Reading a three-helix minibinder against the ribonuclease P protein

The target is the protein component of ribonuclease P from Cellvibrionales, the protein partner of an RNA-based enzyme that trims precursor tRNAs.

Target sequence: MPGLNTFSKTSRLLNPASYAAVFDGCSEKASNKIGTLLSVETTLPEARIGIIVAKRQIKRASQRNRVKRLVREDFRLRSFEQSADYVFLARHSCTGLSKKQFSYELDSLWRKLVASKRSLNTSQ

Starting binder: MEFFDDLEEFISFLQQVAESGPKIDPEVISSFVHELVKKIKENGEEYSDDEIEIVLEAIADLMDILEELEEKEEN

In silico complex, binder last:
């Protein structure tokens, strides 16, 4: 039986061109010890996320898959006021964290990203 | 030689240089990111899934080097 937290295909950043668009055009980014979160605004109906866990950062496949799962599960629960494409770039330090610690750090990244958007908008 | 094999060795070399302490000009790293993004835009439909993964992981590793350089400047 499929789980309630199955990552939907429409929320997945799927093709190379979409990744390139984020890297070229990102308007906001945030970083901490677990990684970097990039965003670019889109006109799409839903937010999407791409997750890159480089083998040089995390050598064990089981650990890379764990990070991808944790990020996808977190993303499914979030609400977005603007449509955007996101990319998460994982760092080595992800492997040393419990699920709770990882979720805390990931939430901190999302908060940093939101704060950056508000700062730019209000300082006009 | 093979672009993808050379890319993996090149990234490893840059990571070693960044760790060993010589200053790297962030604009040089940024230019490599731009070139890889360009490769994806121009050739992405022709690359296999494995080749795409190699390039995307290289971009991520270069971005991590940029973040580490920024972190050193902030301390």
């Amino acid at each position: 039986m499929p789980g309630l937290n199955t990552f939907s295909k429409t929320s997945r950043l799927l093709n190379p061109a979409s990744y390139a668009a984020v890297f070229d055009g990102c308007s906001e980014k945030a970083s901490n010890k677990i990684g970097t979160l990039l965003s670019v605004e889109t006109t799409l109906p839903e937010a999407r996320i791409g997750i890159i866990v480089a083998k040089r950062q995390i050598k064990r496949a089981s650990q890379r898959n764990r990070v991808k799962r944790l990020v996808r599960e977190d993303f499914r629960l979030r609400s977005f006021e603007q449509s955007a494409d996101y990319v998460f770039l994982a760092r080595h330090s992800c492997t040393g964290l419990s699920k709770k610690q990882f979720s805390y750090e990931l939430d901190s990244l999302w908060r940093k990203l939101v704060a950056s958007k508000r700062s730019l908008n209000t300082s006009q | 030689m093979e672009f993808f094999d050379d890319l993996e060795e090149f990234i490893s070399f840059l990571q070693q240089v960044a760790e060993s302490g010589p200053k790297i000009d962030p604009e040089v790293i940024s230019s490599f990111v731009h070139e890889l993004v360009k490769k994806i835009k121009e050739n992405g439909e022709e690359y296999s899934d494995d080749e795409i993964e190699i390039v995307l992981e290289a971009i991520a590793d270069l971005m991590d080097i940029l973040e580490e350089l920024e972190e050193k400047e902030e301390n």

Every structure and every verdict on binding below comes from computation, not from an experiment.

When you have a moment, how does the Glu53→Tyr mutant compare with the starting design, which is the current lead, in its affinity for the target? Glu53 sits on the binder's third helix, where its negative charge forms a salt bridge with the target's Lys55. The mutant is predicted to fall far short, so the lead stands. The model no longer settles on a reliable placement for the binder, which leaves no new contacts to read. A likely reason is that tyrosine has no negative charge to offer the lysine.

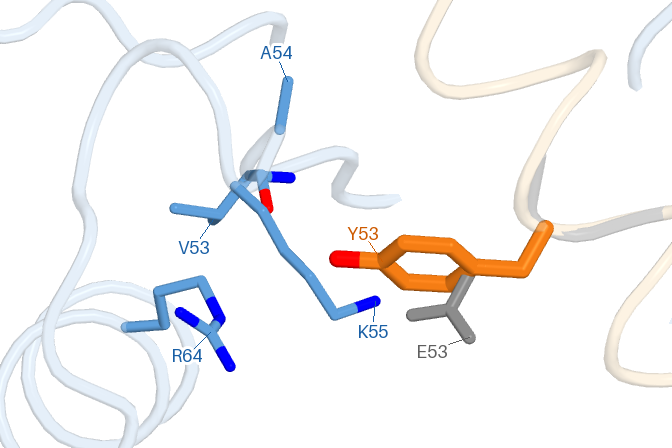
Glu53→Tyr, with the old side chain in gray, the new one in orange and the target's Val53, Ala54, Lys55 and Arg64 in blue, laid onto the earlier design's pose. The close-ups each come from a single predicted structure, whose polar contacts are dashed; the text goes by what most predictions agree on, which may be fewer bonds.

Would Gly44→Pro + Glu53→Ala + Ile59→Val tighten or loosen the grip on the target? Gly44, on helix 2, only grazes the target's Pro16. Glu53 pairs with Lys55, and Ile59, on helix 3, rests against the target's Phe23. The prediction is that the trio loosens it severely, and the lead is unchanged. Again the binder has no trustworthy placement. Alanine also lacks the charge that faces Lys55, which may contribute, but proline can disturb a helix, and the three mutations can't be separated.

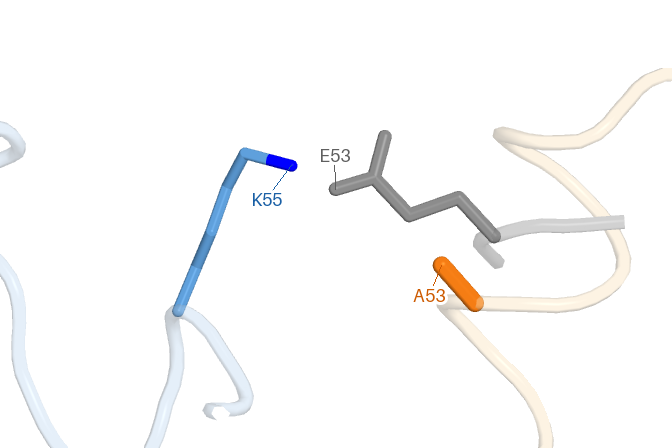
Glu53→Ala beside the target's Lys55, laid onto the earlier design's pose.

Does Glu53→Arg + Glu57→Asn + Ile59→Ser help or harm the binder's binding? Glu53 and Glu57 both form salt bridges with the target's Lys55. Glu57 also lies against Ala54, and its side chain hydrogen-bonds to the backbone of Lys55. Ile59 covers Phe23. The mutant is expected to do great harm, and the lead stays put. No dependable pose emerges. Arginine would set positive charge near positive charge, and serine is a poorer partner than isoleucine for an aromatic ring, so several losses may add up here.

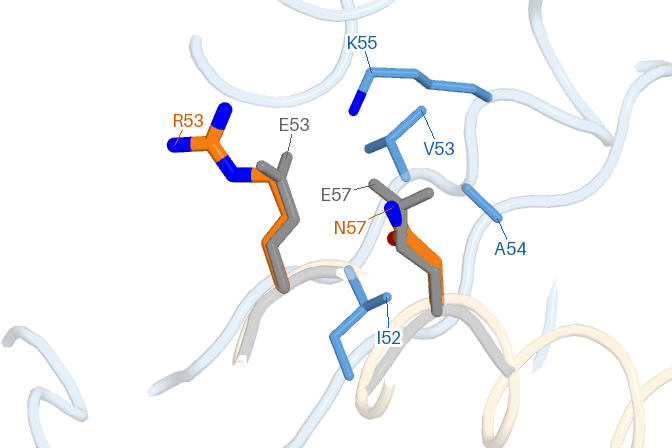
Glu53→Arg and Glu57→Asn near the target's Ile52, Val53, Ala54 and Lys55, laid onto the earlier design's pose.

How does the His34→Arg mutant compare with the current lead in its affinity for the target? His34, on helix 2, just brushes the target's Asp24. The two are predicted to be closely matched, and the lead is kept. Arginine might be expected to pair with the aspartate, yet it makes no lasting contact in the model. The simplest inference is that this position sits at the edge of the interface and carries little of the predicted binding.

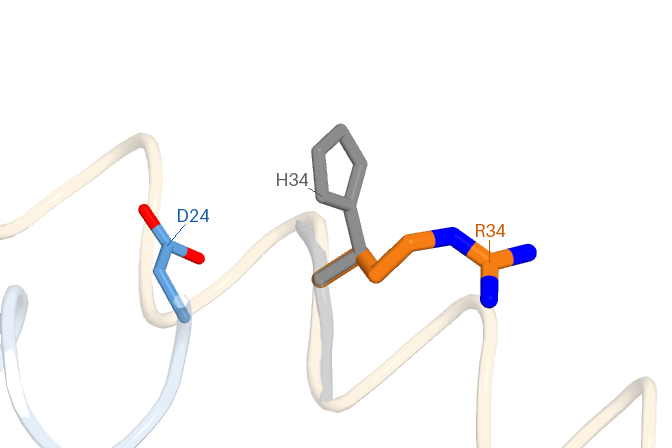
His34→Arg beside the target's Asp24.

Would Val37→Gly + Ile40→Leu + Glu68→Leu tighten or loosen the grip? Val37, on helix 2, nestles against the target's Ala20 and Phe23, its neighbor Ile40 covers Pro16, and Glu68, on helix 3, skims Arg91. The computed answer is that they loosen it, and the lead holds. Leu40 still covers Pro16, but Gly37 loses Phe23 and keeps only a faint touch on Ala20. The binder's Lys41 also gives up its salt bridge with Asp24, while Leu56 gains contact with the target's Ile52. Glycine has no side chain to fill the space valine held, a plausible cause, though the mutations came together.

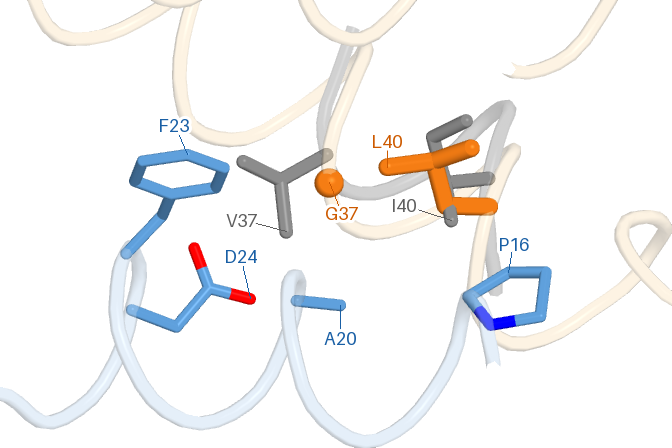
Val37→Gly and Ile40→Leu near the target's Pro16, Ala20, Phe23 and Asp24.

Does Ser12→Ile + Ile59→Phe + Glu71→Tyr help or harm? Ser12, on helix 1, lightly meets the target's Arg56. Ile59 rests on Phe23, and Glu71, near the end of helix 3, forms a salt bridge with Arg91. This mutant is predicted to be much worse, so nothing carries forward. With no reliable placement, the contacts can't say which mutation matters most. Tyrosine does remove the charge that answers Arg91, and phenylalanine is bulkier than the isoleucine it replaces.

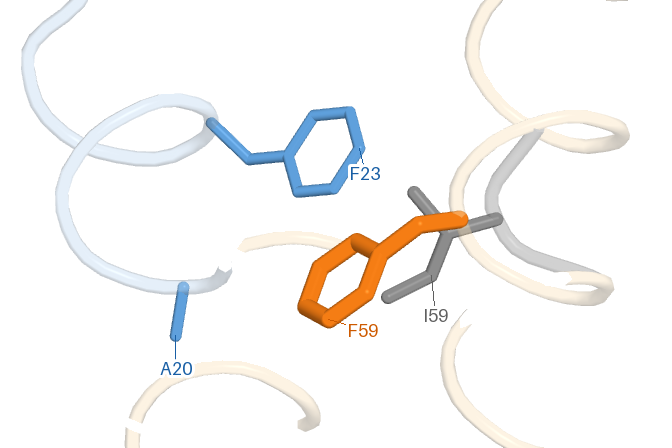
Ile59→Phe beside the target's Ala20 and Phe23.

How does Glu8→Trp + Leu56→Phe + Ile59→Met compare with the current lead in affinity? Glu8, on helix 1, hydrogen-bonds to the target's Arg56 through its backbone. On helix 3, Leu56 lies on the target's Tyr19 and Ile59 on its Phe23. The mutant is modelled as falling far short, and the lead survives. The pose is once more unreliable. All three replacements change the size or shape of a side chain at or near the contact surface, which may upset the fit, but no single one can be blamed.

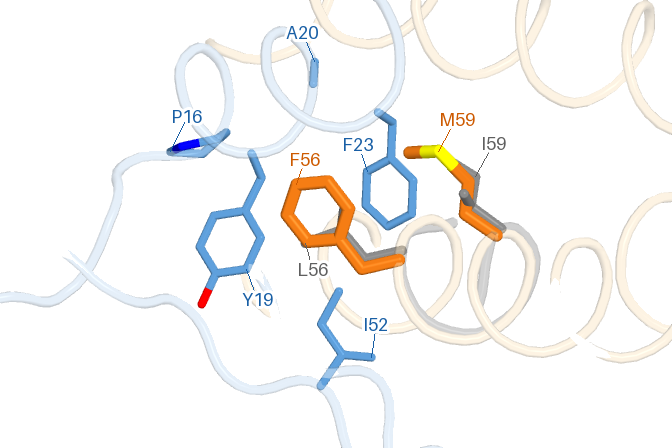
Leu56→Phe and Ile59→Met near the target's Pro16, Tyr19, Ala20, Phe23 and Ile52.

Would Glu57→Asp, a change that keeps the charge but shortens the side chain, tighten or loosen the grip? Glu57 touches Ala54 and holds Lys55 by both a salt bridge and a hydrogen bond to its backbone. The mutation is predicted to loosen it, and Glu57 remains in the lead. Asp57 keeps Ala54 and the hydrogen bond but loses the salt bridge, and the binder's Glu53 loses its own bridge to Lys55 too. Leu56 gains Ile52. Aspartate's shorter reach probably explains the lost bridge at position 57.

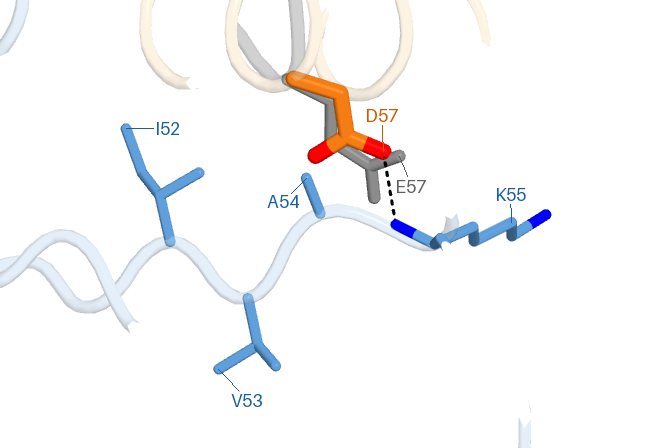
Glu57→Asp beside the target's Ile52, Val53, Ala54 and Lys55.

Does Glu57→Asp + Asp61→His + Met63→Ile help or harm the binding? Glu57 has the role just described, Asp61 lies against the target's Arg56, and Met63 covers the target's Leu38 and Leu89; all three mutations are on helix 3. The trio is expected to harm it badly, and the lead is retained. Asp57 now keeps only Ala54, His61 still meets Arg56, and Ile63 trades Leu38 for Phe23 while holding Leu89. Both salt bridges to Lys55 are gone, though Glu67 gains one with Arg91. Weaker charge pairing around Lys55 is the likeliest thread, with the individual shares unknown.

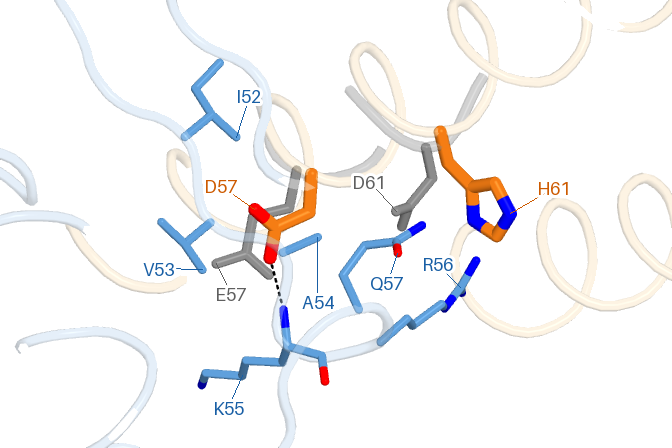
Glu57→Asp and Asp61→His near the target's Ile52, Val53, Ala54, Lys55, Arg56 and Gln57.

How does the Glu57→Lys mutant, with its charge reversed, compare with the current lead? The glutamate's contacts are those with Ala54 and Lys55. The mutant is predicted to fall far short, leaving the lead as it was. The model finds no dependable pose. Here one mutation stands alone, and the inference is simple: a lysine facing the target's Lys55 swaps attraction for repulsion.

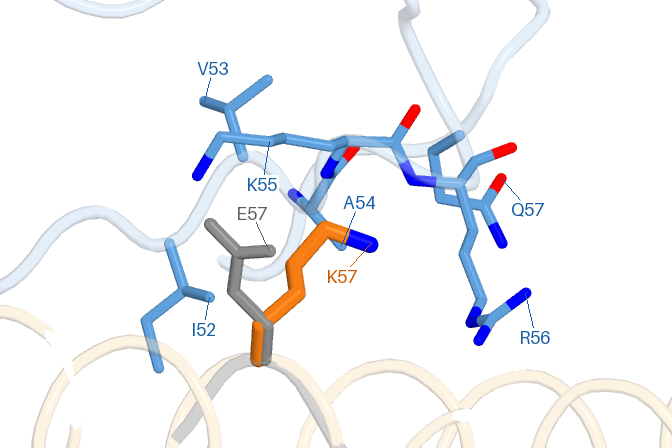
Glu57→Lys beside the target's Ile52, Val53, Ala54, Lys55, Arg56 and Gln57, laid onto the earlier design's pose.

Would Glu67→Val tighten or loosen the grip? Glu67, on helix 3, forms a salt bridge with the target's Lys29 and a hydrogen bond with Ser31. The mutation is predicted to tighten it, and Val67 enters the current lead. Valine gives up both polar links and rests against Ser31 instead. On helix 2, Val37 and Lys41 now lie against Asp24, and Ile40 gains Ala20. Perhaps a small greasy side chain suits this spot better than a charged one, but the contacts alone don't fully explain the gain.

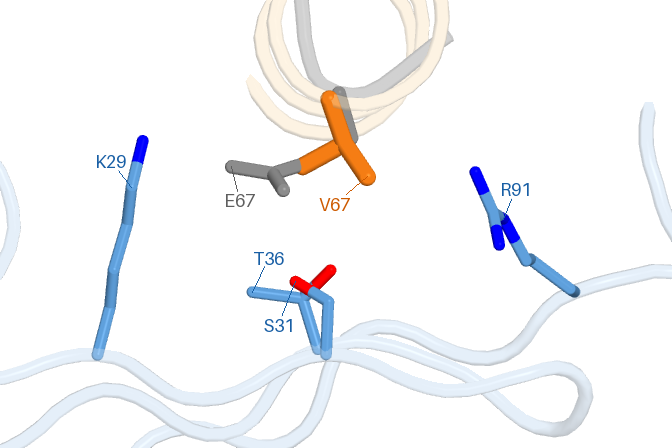
Glu67→Val near the target's Lys29, Ser31, Thr36 and Arg91.

Does Val37→Thr help or harm this new lead? Val37 now touches the target's Ala20, Phe23 and Asp24. The mutation is predicted to harm binding, and valine stays. Thr37 keeps Ala20 and Asp24 but loses Phe23, while Lys41 now lies against Ala20 rather than Asp24. Threonine is similar in size but more polar, so it is probably a poorer match for the aromatic ring.

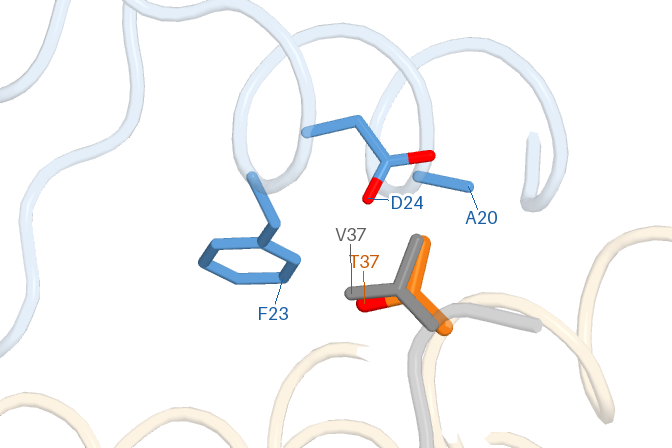
Val37→Thr beside the target's Ala20, Phe23 and Asp24.

How does Glu8→Ala + Ile11→Thr + Glu70→Met compare with the current lead in affinity? On helix 1, Glu8 now only grazes the target's Arg56, while Ile11 lies firmly against it. Glu70, on helix 3, forms a salt bridge with Lys29. The mutant is predicted to fall far short, so none of it is kept. All three new residues lack steady contacts, and Glu53 and Glu57 both lose their bridges to Lys55. The smaller, more polar threonine may cover Arg56 less well, but the blame can't be divided.

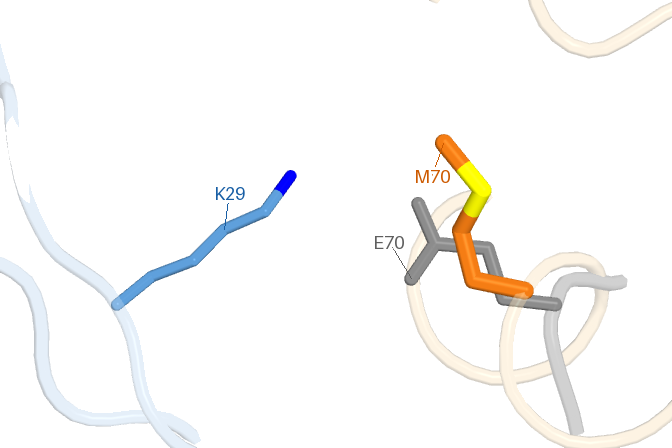
Glu70→Met beside the target's Lys29.

Would Glu8→Gln + Gln15→Asn + Glu71→Asp tighten or loosen the grip? Glu8 and Gln15, both on helix 1, make light contact with Arg56, and Gln15 also reaches Gln57. Glu71 forms its salt bridge with Arg91. The computed verdict is looser, and the lead persists. Gln8 and Asn15 still graze Arg56, Asn15 loses Gln57, and Asp71 keeps only a trace of contact with Arg91. The shorter acid at position 71 may be the costliest change, though that isn't isolated.

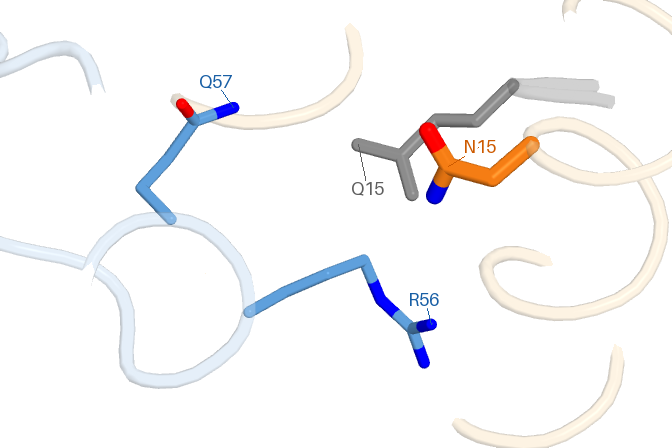
Gln15→Asn near the target's Arg56 and Gln57.

Does Ile40→Leu + Met63→Ile + Lys72→Arg help or harm? Ile40 covers the target's Pro16 and Ala20, Met63 covers Leu38 and Leu89, and Lys72, late in helix 3, has no steady contact. Together they are predicted to help, and all three join Val67 in the current lead. Leu40 keeps both its partners, Ile63 exchanges Leu38 for Phe23 while holding Leu89, and Arg72 remains without a contact. Leu56 also gains Ile52. Better greasy contact around Phe23 is a reasonable guess, but the credit belongs to the set.

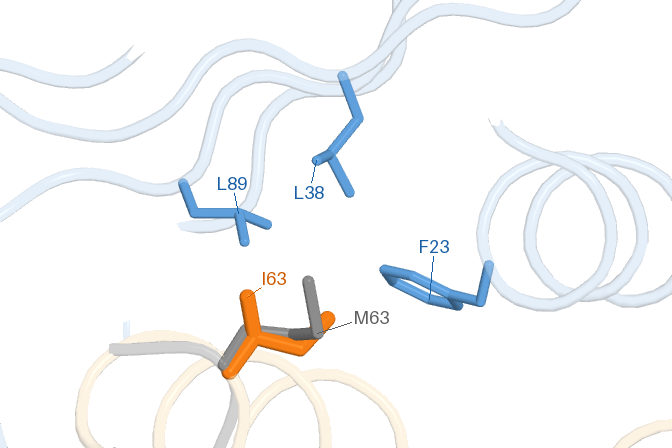
Met63→Ile near the target's Phe23, Leu38 and Leu89.

How does the Glu70→Lys mutant compare with this lead? Glu70 holds the target's Lys29 by a salt bridge. The two are predicted to be about equal, and the lead keeps its glutamate. Lys70 makes no steady contact, as expected with like charges facing each other. In the model, the lost bridge seems to have been worth little.

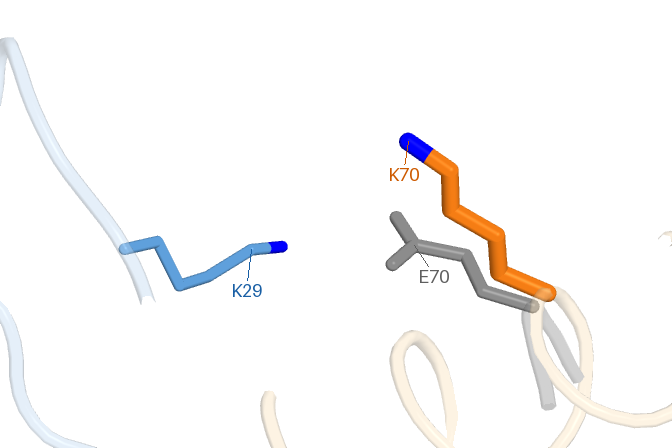
Glu70→Lys beside the target's Lys29.

Would Glu45→Asp + Asp61→His + Asp64→Phe tighten or loosen the grip? Glu45, on helix 2, has no steady contact. Asp61 touches and bridges Arg56, while Asp64 hydrogen-bonds to Gln57 and both touches and bridges Arg91. The trio is predicted to loosen it, and the lead is untouched. Phe64 spreads over Gly35, Gln57, Leu89, Ala90 and Arg91, and His61 still meets Arg56, but the salt bridges at both positions are lost. The bridges from Glu53 and Glu57 to Lys55 vanish as well. The broad new contact apparently doesn't repay the lost charge pairing.

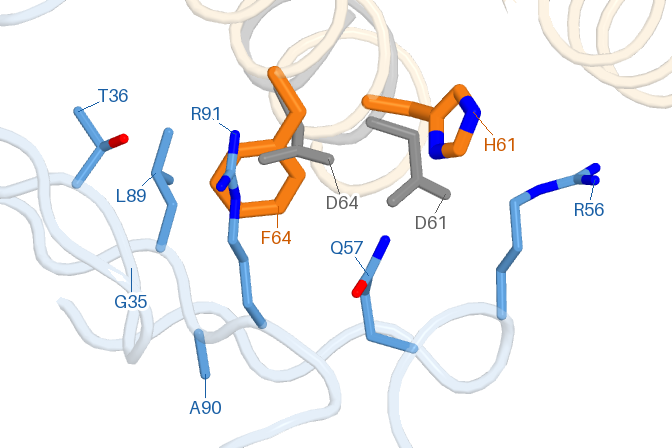
Asp61→His and Asp64→Phe near the target's Gly35, Thr36, Arg56, Gln57, Leu89, Ala90 and Arg91.

Does Lys41→Arg + Asp61→His + Asp64→Phe help or harm? Lys41, on helix 2, touches Ala20 and bridges Asp24; the two aspartates play the roles just described. This mutant, too, is predicted to harm binding, and the lead remains. Arg41 keeps the bridge to Asp24 but loses Ala20. Phe64 makes the same broad contact, and the bridges to Lys55, Arg56 and Arg91 from positions 53, 57, 61 and 64 are again absent. The shared pair of mutations is a natural suspect, though neither was tried alone.

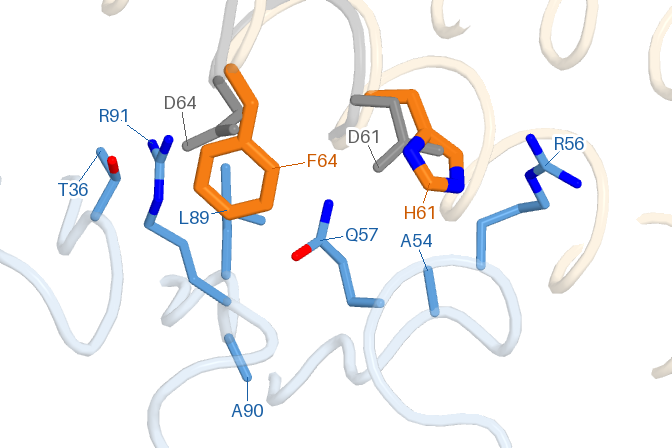
Asp61→His and Asp64→Phe near the target's Thr36, Ala54, Arg56, Gln57, Leu89, Ala90 and Arg91.

The best design overall is therefore the starting binder with Ile40→Leu, Met63→Ile, Glu67→Val and Lys72→Arg, predicted to bind better than the original.

Final binder: MEFFDDLEEFISFLQQVAESGPKIDPEVISSFVHELVKKLKENGEEYSDDEIEIVLEAIADLIDILVELEEREEN

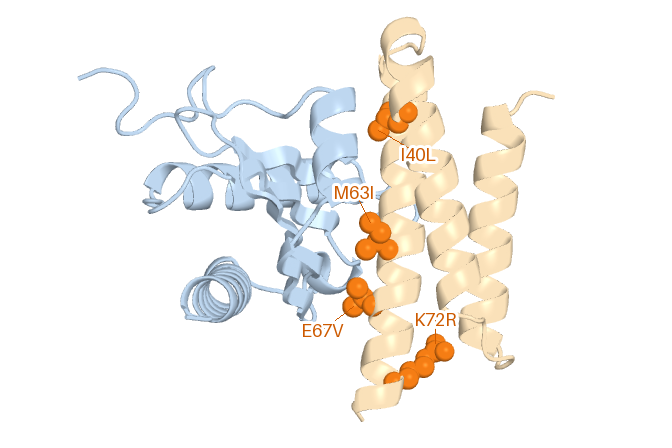
The whole final complex, with the target in pale blue, the binder in pale orange and the side chains that differ from the start as orange spheres.

What does this target want from a binder? The predictions favor two kinds of surface side by side. Against the target's Pro16, Tyr19, Ala20 and Phe23, they favor greasy side chains from binder positions 37, 40, 52, 56 and 59. Valine at 37 has the clearest support, since threonine alone is predicted to be worse. Leucine at 40 and isoleucine at 63 belong to a winning set but weren't tested singly, every change at 56 or 59 came in a losing group, and 52 was never varied.

Against the target's Lys55, Arg56 and Arg91, the predictions favor acids. Glutamate at 57 is best supported: aspartate is predicted to be worse and lysine far worse. Glutamate at 53 is also favored, as tyrosine alone is predicted to be far worse. Keeping acids at 61, 64 and 71 looks prudent, with less certainty because those changes came in groups.

Not every charge earns its place. Valine is predicted to beat glutamate at 67, and the model tolerates arginine at 34 and lysine at 70. What the predictions advise avoiding, then, is positive charge facing Lys55, polar or missing side chains facing Phe23, and trading salt bridges for a large aromatic on the assumption that more contact means stronger predicted binding.